# Reshaping a minibinder against an SRPBCC protein

A phenylalanine, with its flat, greasy ring, sits in a helical stretch of our target, an SRPBCC family protein from an Actinomycetes bacterium. What should an 85-residue minibinder offer a protein like this?

Target sequence: MTAPDVNVQTNITGKAIDVWSAVADPRRITEWSPESASVRCEVEGTLPVGATFSGSNRNGRRQWSTKCRVIESEPGRAFAFDVTFKGMAVARWRYEITDGPDGVCVEEQWWECRGVFLRLMGPLGTGVSDRRAHNEAGMKVTLAALKADMEA

Starting binder: NEEEEEEELEDELFKEFIEADRLYEEVRELKEKEGPGGNSPELRRLKRELMKVMRRIMKKVKRAKDPIIKIAAARLYKPVLKLVQ

Computed backbone of the complex, before any changes:
Amino acid sequence: MTAPDVNVQTNITGKAIDVWSAVADPRRITEWSPESASVRCEVEGTLPVGATFSGSNRNGRRQWSTKCRVIESEPGRAFAFDVTFKGMAVARWRYEITDGPDGVCVEEQWWECRGVFLRLMGPLGTGVSDRRAHNEAGMKVTLAALKADMEA
Amino acid sequence: NEEEEEEELEDELFKEFIEADRLYEEVRELKEKEGPGGNSPELRRLKRELMKVMRRIMKKVKRAKDPIIKIAAARLYKPVLKLVQ
């Protein structure tokens, strides 16, 4: 697996399995992620590899839907999924949990997977012209919200 | 009804976008492999197929109501023309 295009991290006081269980449940993404509006998934709780879910995303007045497939689900360690839009590759997201100074270190990782069509169309449909910068800012917000939730 | 017909048209267009994206990358990769002045029969075939898909897109997009889809198709046309030259 290549290095992520964006990698942000935070330290969370708590147990690895508790943090993992939160991020491996995609319905909870809306609790922390500024762009995620809702998640539809038939399975409650943490998802195994191969499970699918749908995301409804928002930026200002613009909304769009994506499909996601879990590619990694290792309790206490990692959770990852691939994102598509209308069959076209969009992104890979990954959460990685390691030992940290007062609990765990949580990394949120993102890979750009779009081909030429979505790179041209994406700004019009989402209102985001610099997807890397936009995602980096949102990922920091997500990790801050996750940390607050886990330490509450 | 009109919503179902528009959804079917958009689904067809996105299938064409996927096909064009694959052909674009195949042409780009083969041009890079052959170098300047490359004009193999396979490269010519891929360029023709890519232009066939692009013509289908531009024809279908005229019927689409979503302005974002129309703009995306129009923005794609120039890079494709440049690539197939």

Every structure and verdict here comes from computation, and no affinity has been measured. Each round edits the reference, meaning the best design so far, and compares the variant with it. The first reference is the starting binder, which the modelling cannot place reliably on the target.

## Round 1: D21R

After D21R, does the binder bind the target more or less avidly?

Result: Less avidly, the prediction suggests. In the binder's first helix, a short, acidic aspartate becomes a long, basic arginine. Neither version docks convincingly, so no contact can explain the drop. We keep Asp21.

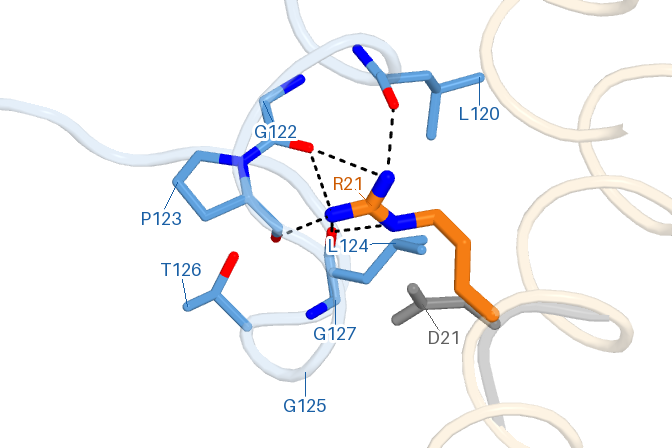
D21R with the old binder laid onto the new pose, showing the old side chain in gray, the new one in orange and target residues, including Leu120, Pro123 and Leu124, in blue. These views use one predicted model apiece and draw its polar contacts as dashes; the text follows the consensus of the predictions, so the two can differ.

## Round 2: I18L/D21M

What happens to affinity when I18L/D21M is introduced?

Result: Predicted affinity falls. On the binder's first helix, isoleucine becomes its isomer leucine, and a flexible, nonpolar methionine replaces the aspartate. There is still no dependable pose to interpret, and both edits are dropped.

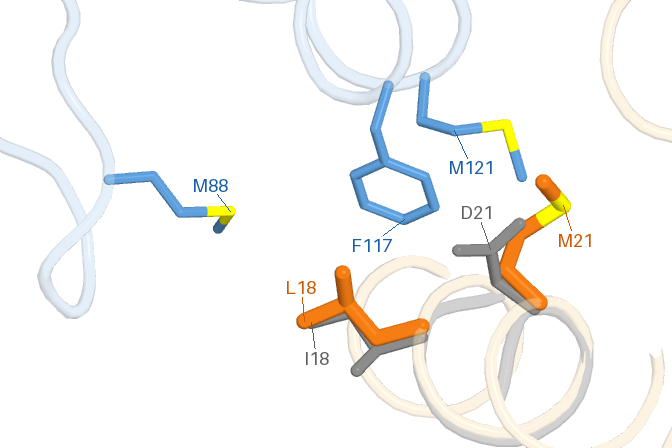
I18L/D21M near target Met88, Phe117 and Met121, with the old binder laid onto the new pose.

## Round 3: D21K/L76A

True or false: with D21K/L76A, the binder no longer binds as well as the reference.

Result: True, it is predicted to bind less well. The pair reverses the charge at binder position 21 and trims a leucine in the third helix. With placement still uncertain, we cannot say which change hurts. Neither stays.

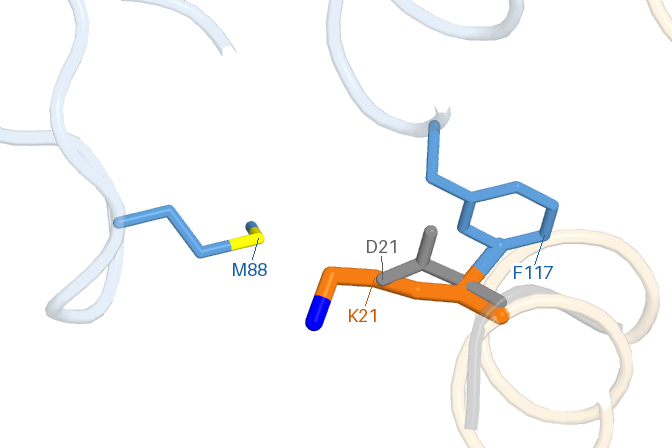
D21K near target Met88 and Phe117, with the old binder laid onto the new pose.

## Round 4: G37K

Is the G37K variant better, worse or the same as the reference?

Result: About the same, as modelled. A flexible glycine in a binder loop gives way to a charged lysine, but no clear binding arrangement emerges. The reference stands.

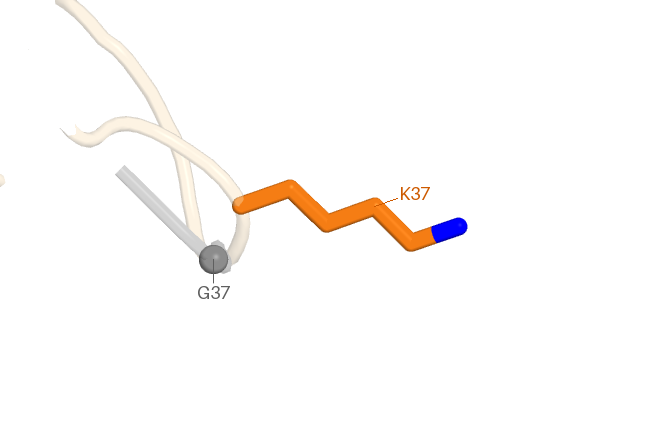
G37K, with no target residue close enough to be drawn.

## Round 5: I18L

Would ordering I18L alone give us a better binder?

Result: No, a roughly equivalent one is expected. Moving the side chain's branch point leaves the binder without a settled pose, and the edit is set aside. Since it is neutral alone, suspicion for round 2 falls on D21M.

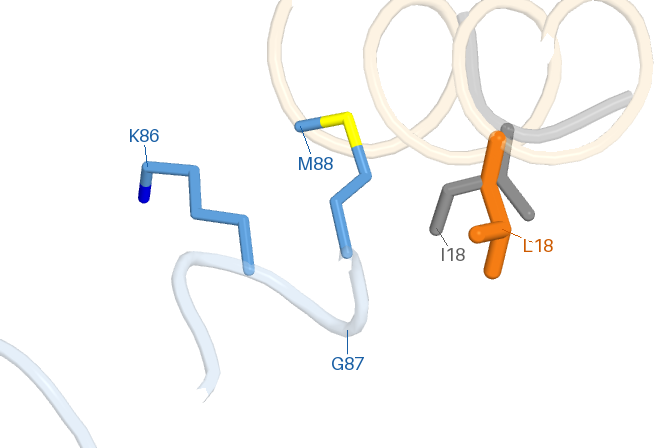
I18L beside target Lys86, Gly87 and Met88.

## Round 6: I18R

Does I18R make the binder hold the target more or less avidly?

Result: Far more avidly, by prediction. A credible pose now appears. Arg18, on the binder's first helix, hydrogen-bonds to the backbone of target Lys86 and lies against Gly87 and Met88.

Arginine has a hydrocarbon stem for packing and a polar tip for donating hydrogen bonds, which suits a loop with accessible backbone. That combination may help settle this version of the binder, though it need not be indispensable. I18R becomes the reference.

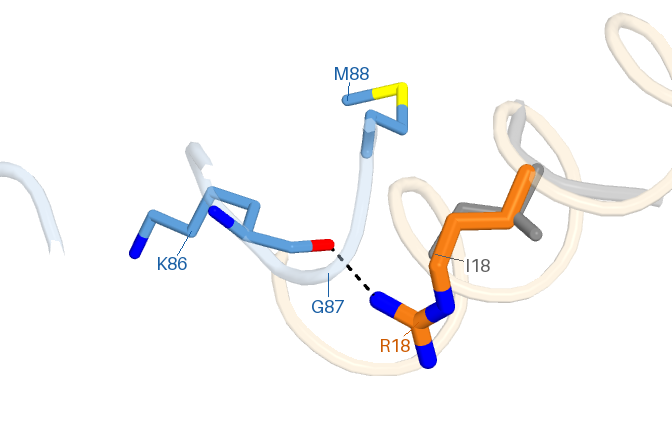
I18R beside target Lys86, Gly87 and Met88.

## Round 7: A72M

How does affinity respond to A72M?

Result: Computed affinity falls. Ala72, in the binder's third helix, rests against target Phe117 and Met121, and methionine keeps both partners. But binder Ile68, Ile71 and Arg75 all lose touch with target Leu124, while Pro79 picks up Leu120. The longer side chain probably props the helix out of its seat. Alanine stays.

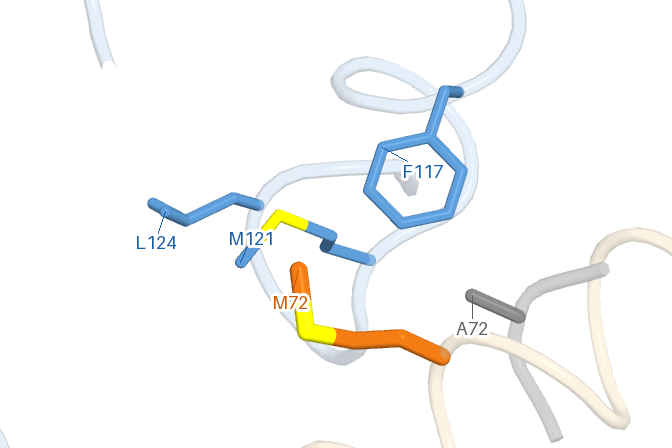
A72M with target Phe117, Met121 and Leu124.

## Round 8: F14T

True or false: F14T leaves the binder weaker than the reference.

Result: True, it is predicted to bind far less well. Phe14, on the binder's first helix, spreads its ring across target Phe85, Lys86, Met88 and Met121. With threonine there, the model no longer finds a reliable pose. A small, partly polar side chain presumably cannot cover this largely nonpolar patch. We keep Phe14.

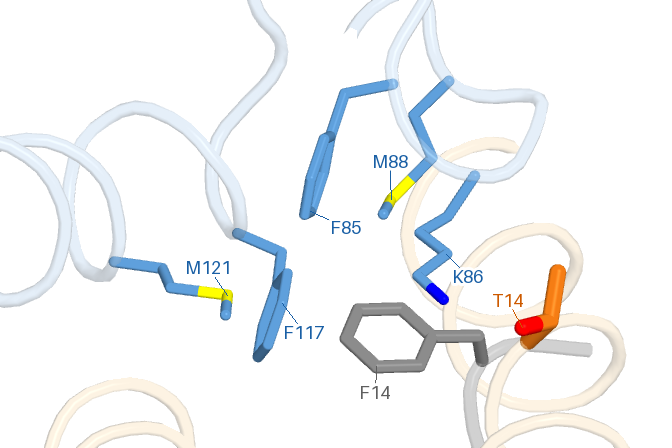
F14T near target Phe85, Lys86, Met88, Phe117 and Met121, with the variant laid onto the earlier design's pose.

## Round 9: F14P

And is F14P better, worse or the same?

Result: Far worse in the prediction. Again the well-defined pose disappears, and the edit is discarded. Proline can disrupt a helix, since it lacks a backbone NH. But the simplest reading of both replacements is that the binder misses the broad ring reaching from target Phe85 to Met121.

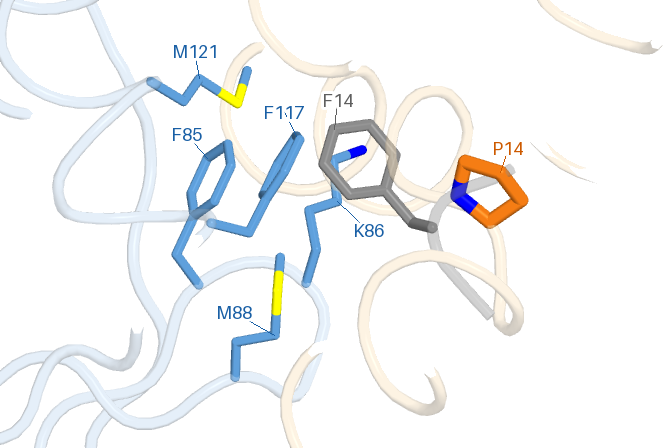
F14P laid onto the earlier design's pose, near target Phe85, Met88 and Met121.

## Round 10: A73T

Would A73T be a better binder to order?

Result: No, it is modelled as about equivalent. Ala73, in the binder's third helix, only grazes target Phe117, and threonine does the same. This position seems peripheral enough to accept a little extra bulk and a hydroxyl group. The reference is unchanged.

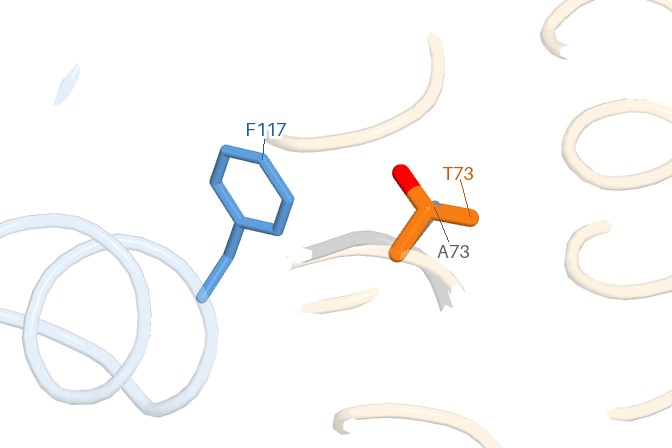
A73T near target Phe117.

## Round 11: K52R/I71R

With K52R/I71R, is binding more or less avid?

Result: More avid, the computation indicates. Position 52, in the binder's second helix, makes no lasting contact with the target as lysine or arginine. In the third helix, Ile71 packs against target Leu124, whereas Arg71 merely brushes it. These contacts do not explain the gain, and neither edit is tested alone. Both enter the reference.

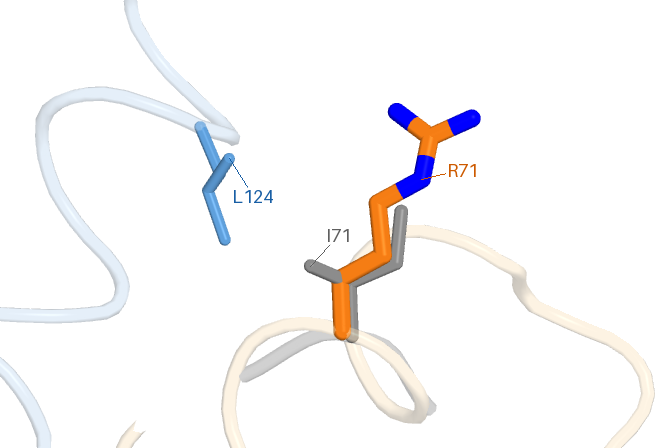
I71R beside target Leu124.

## Round 12: D21L

What does D21L do to affinity?

Result: Predicted affinity falls sharply. Binder Asp21 sits against target Gly115 and hydrogen-bonds to the backbone of Val116 and Phe117. With leucine, no trustworthy pose remains.

These target residues begin a helix, where backbone NH groups typically lack partners and welcome a small polar neighbour. Leucine is bulkier and wholly nonpolar, so it may crowd the spot while leaving those groups unsatisfied. Asp21 stays.

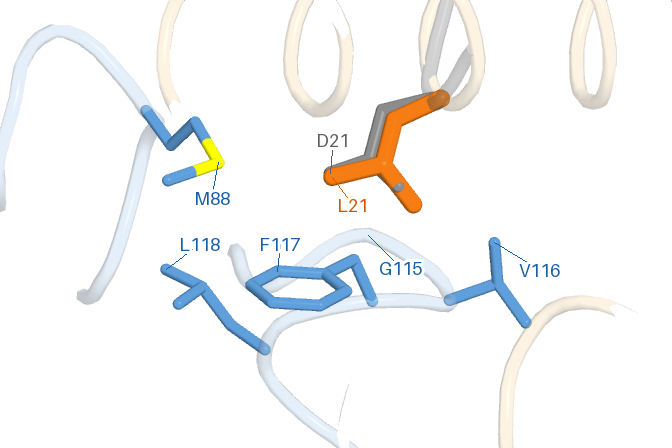
D21L near target Gly115, Val116 and Phe117, with the variant laid onto the earlier design's pose.

## Round 13: P79A

True or false: with P79A, the binder no longer matches the reference.

Result: False, it is predicted to bind better. Proline and alanine at this third-helix position both make only glancing contact with target Leu120. The differences lie on the binder's first helix: Phe14 and Asp21 now pack against target Phe117, and Phe17 reaches Met88, although Asp21 gives up its hydrogen bond to Val116.

Alanine suits a helix better than proline, so the binder may be settling into a closer fit. P79A is carried forward.

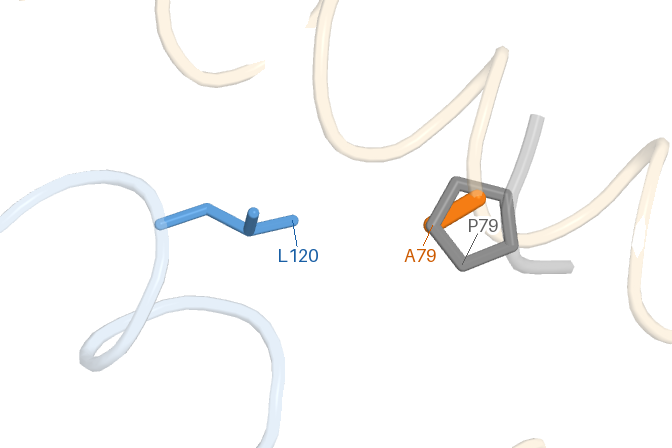
P79A near target Leu120.

## Round 14: F17A/Y24R

Where does F17A/Y24R stand: better, worse or the same?

Result: Far worse, as computed. Both edits remove aromatic rings from the binder's first helix. Phe17 spans target Met88 and Phe117, while alanine reaches only Phe117. Arg24 still meets target Val116, as the tyrosine does. Elsewhere, binder Asp21 stops packing on Phe117 and Ala72 gains Leu120.

Thinner nonpolar coverage is a plausible cause, but we cannot divide the blame between the edits. Both rings stay.

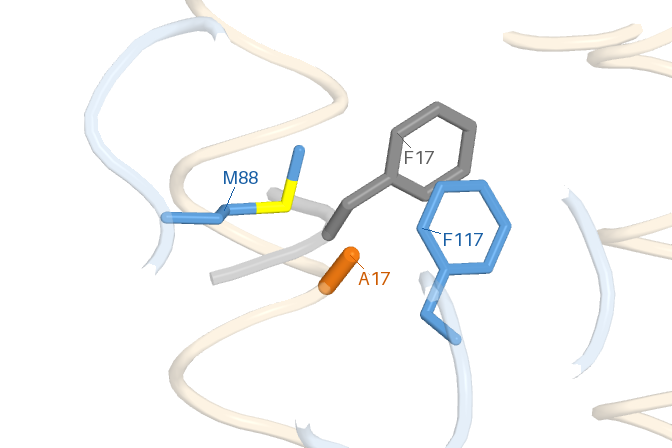
F17A with target Met88 and Phe117.

## Round 15: D21T/G38S

Would ordering D21T/G38S improve on what we have?

Result: No, the predicted binding is about equal. Binder Thr21 keeps target Gly115 and adds Val116, but lacks the aspartate's packing and hydrogen bond with Phe117. Binder Phe17 also loses Met88. Position 38, in a binder loop, has no persistent target contact either way.

Threonine may succeed in fitting where leucine does not because it is small and polar. We keep the reference.

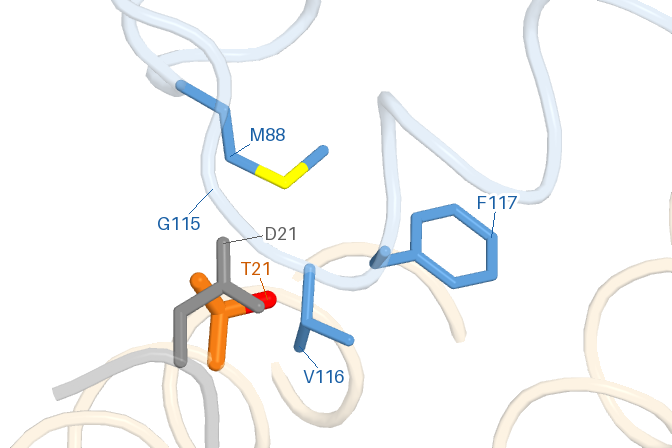
D21T with target Met88, Gly115, Val116 and Phe117.

## Round 16: D21T/R75L

After D21T/R75L, does the binder bind more or less avidly?

Result: Apparently neither; modelled binding is about unchanged. Binder Thr21 now touches only target Gly115, and Phe17 again loses Met88. On the binder's third helix, Arg75 lies along target Leu120 and Leu124, while leucine reaches just Leu120.

Arginine's long stem seems to serve as packing surface already. And a second tie with Thr21 suggests that the hydrogen bond to Phe117 is dispensable. Neither edit is adopted.

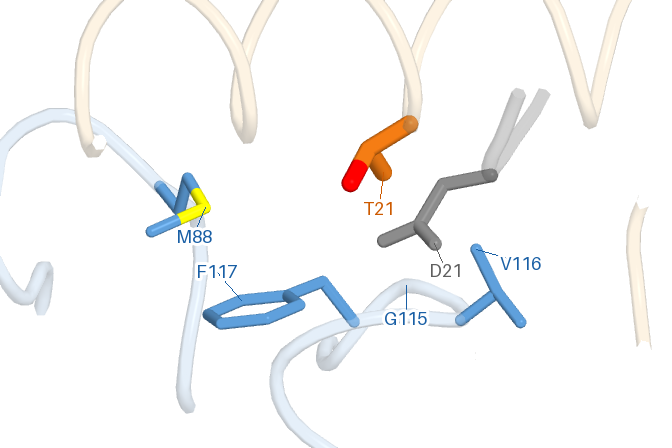
D21T from the D21T/R75L variant, near target Gly115, Val116 and Phe117.

## Round 17: Y24L/L76W

What happens to affinity with Y24L/L76W?

Result: Affinity is predicted to fall. Binder Leu24 keeps the tyrosine's contact with target Val116. On the third helix, Leu76 nestles among target Val116, Phe117 and Leu120, but the larger tryptophan misses Leu120. Binder Asp21 also loses its packing against Phe117.

The rigid indole may fit poorly here, although the loss of Tyr24 could matter too. The reference holds.

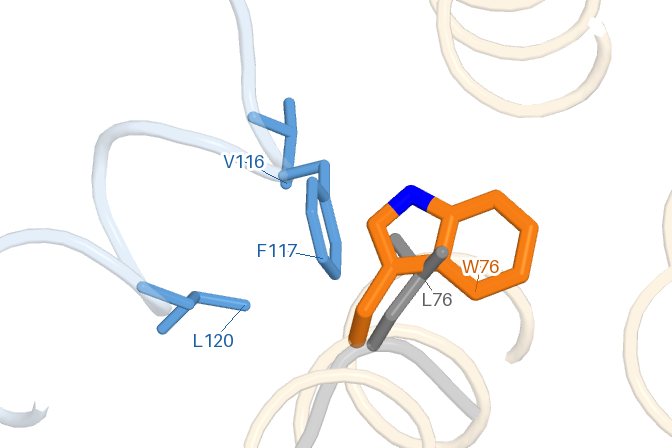
L76W with target Val116, Phe117 and Leu120.

## Round 18: A72L

True or false: A72L binds less well than the reference.

Result: True, and the predicted loss is large. Binder Leu72 keeps target Phe117 and Met121 and adds Leu124, while Asp21 regains its hydrogen bond to Val116. Yet binder Phe14 and Ile68 both lose Met121, and Phe17 loses Met88.

As with methionine, extra bulk here seems to pry neighbours off the target, even though the edited residue keeps its own partners. Ala72 remains.

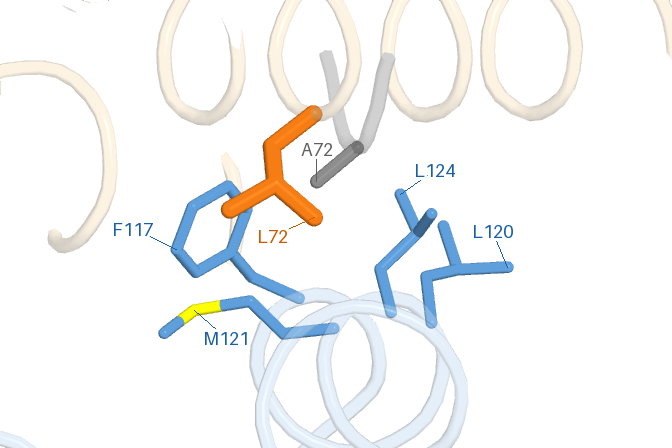
A72L with target Phe117, Leu120, Met121 and Leu124.

## Round 19: R18I/Y77K

Is R18I/Y77K better, worse or the same as the reference?

Result: About the same, by prediction. Binder Ile18 packs against target Gly87 and Met88 as arginine does, but without the hydrogen bond to Lys86. Position 77, on the binder's third helix, makes no regular target contact before or after.

So the edit that first brought a pose can now be undone, at least alongside Y77K. Perhaps the edits adopted since then support the pose without it. The reference keeps Arg18 and Tyr77.

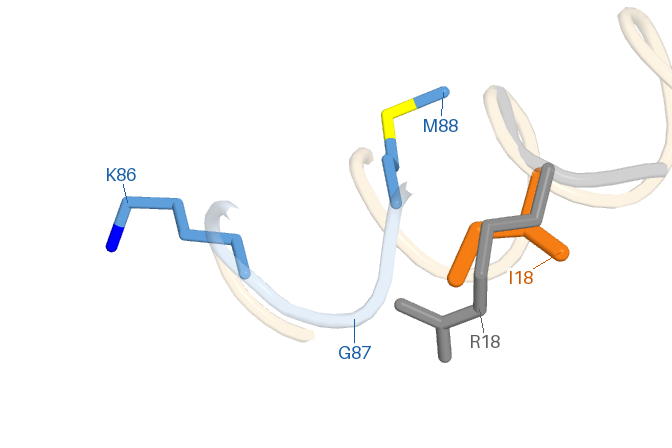
R18I beside target Lys86, Gly87 and Met88.

## What this target wants from a binder

The best design is the reference from round 13, carrying I18R/K52R/I71R/P79A. It is predicted to bind far better than the start, with a confidently modelled interface.

Final binder: NEEEEEEELEDELFKEFREADRLYEEVRELKEKEGPGGNSPELRRLKRELMRVMRRIMKKVKRAKDPIIKRAAARLYKAVLKLVQ

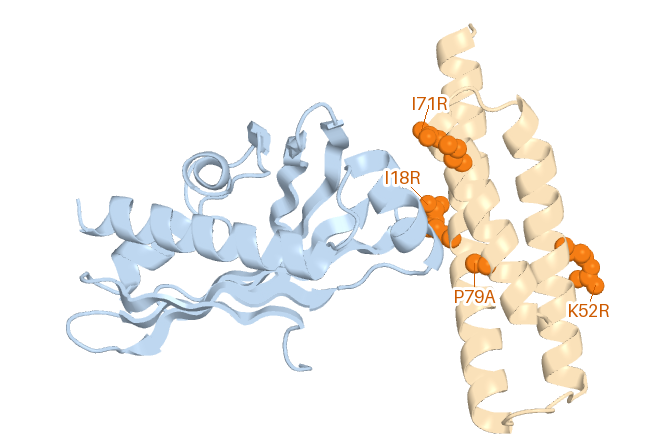
The whole final complex, with the target in pale blue, the binder in pale orange and side chains that differ from the start as orange spheres.

The predictions favor two binder helices laid over a mostly nonpolar patch centred on target Phe117. On the first helix, they favor a broad ring at position 14, covering target Phe85, Lys86, Met88, Phe117 and Met121. Binder Phe17, against Met88 and Phe117, and Tyr24, against Val116, also look worth keeping, though they were changed only in paired edits.

At binder position 21, facing the start of the target helix, the predictions favor a small polar residue: aspartate, with threonine tolerated. Arginine at position 18 adds a hydrogen bond to the target's Lys86 backbone, a large help early on but apparently optional later.

On the third helix, binder Ala72 needs to stay small against target Phe117 and Met121, and Leu76 suits the surface formed by Val116, Phe117 and Leu120. Binder Ile68 covers target Met121, Leu124 and Gly125. Arg71 now packs against target Leu124, and Arg75 against Leu120 and Leu124. Alanine is preferred to proline at binder position 79.

The predictions argue against shrinking the binder's Phe14, enlarging its Ala72, or putting a long or greasy side chain at position 21. They favor a close fit of both helices over extra bulk at any one spot.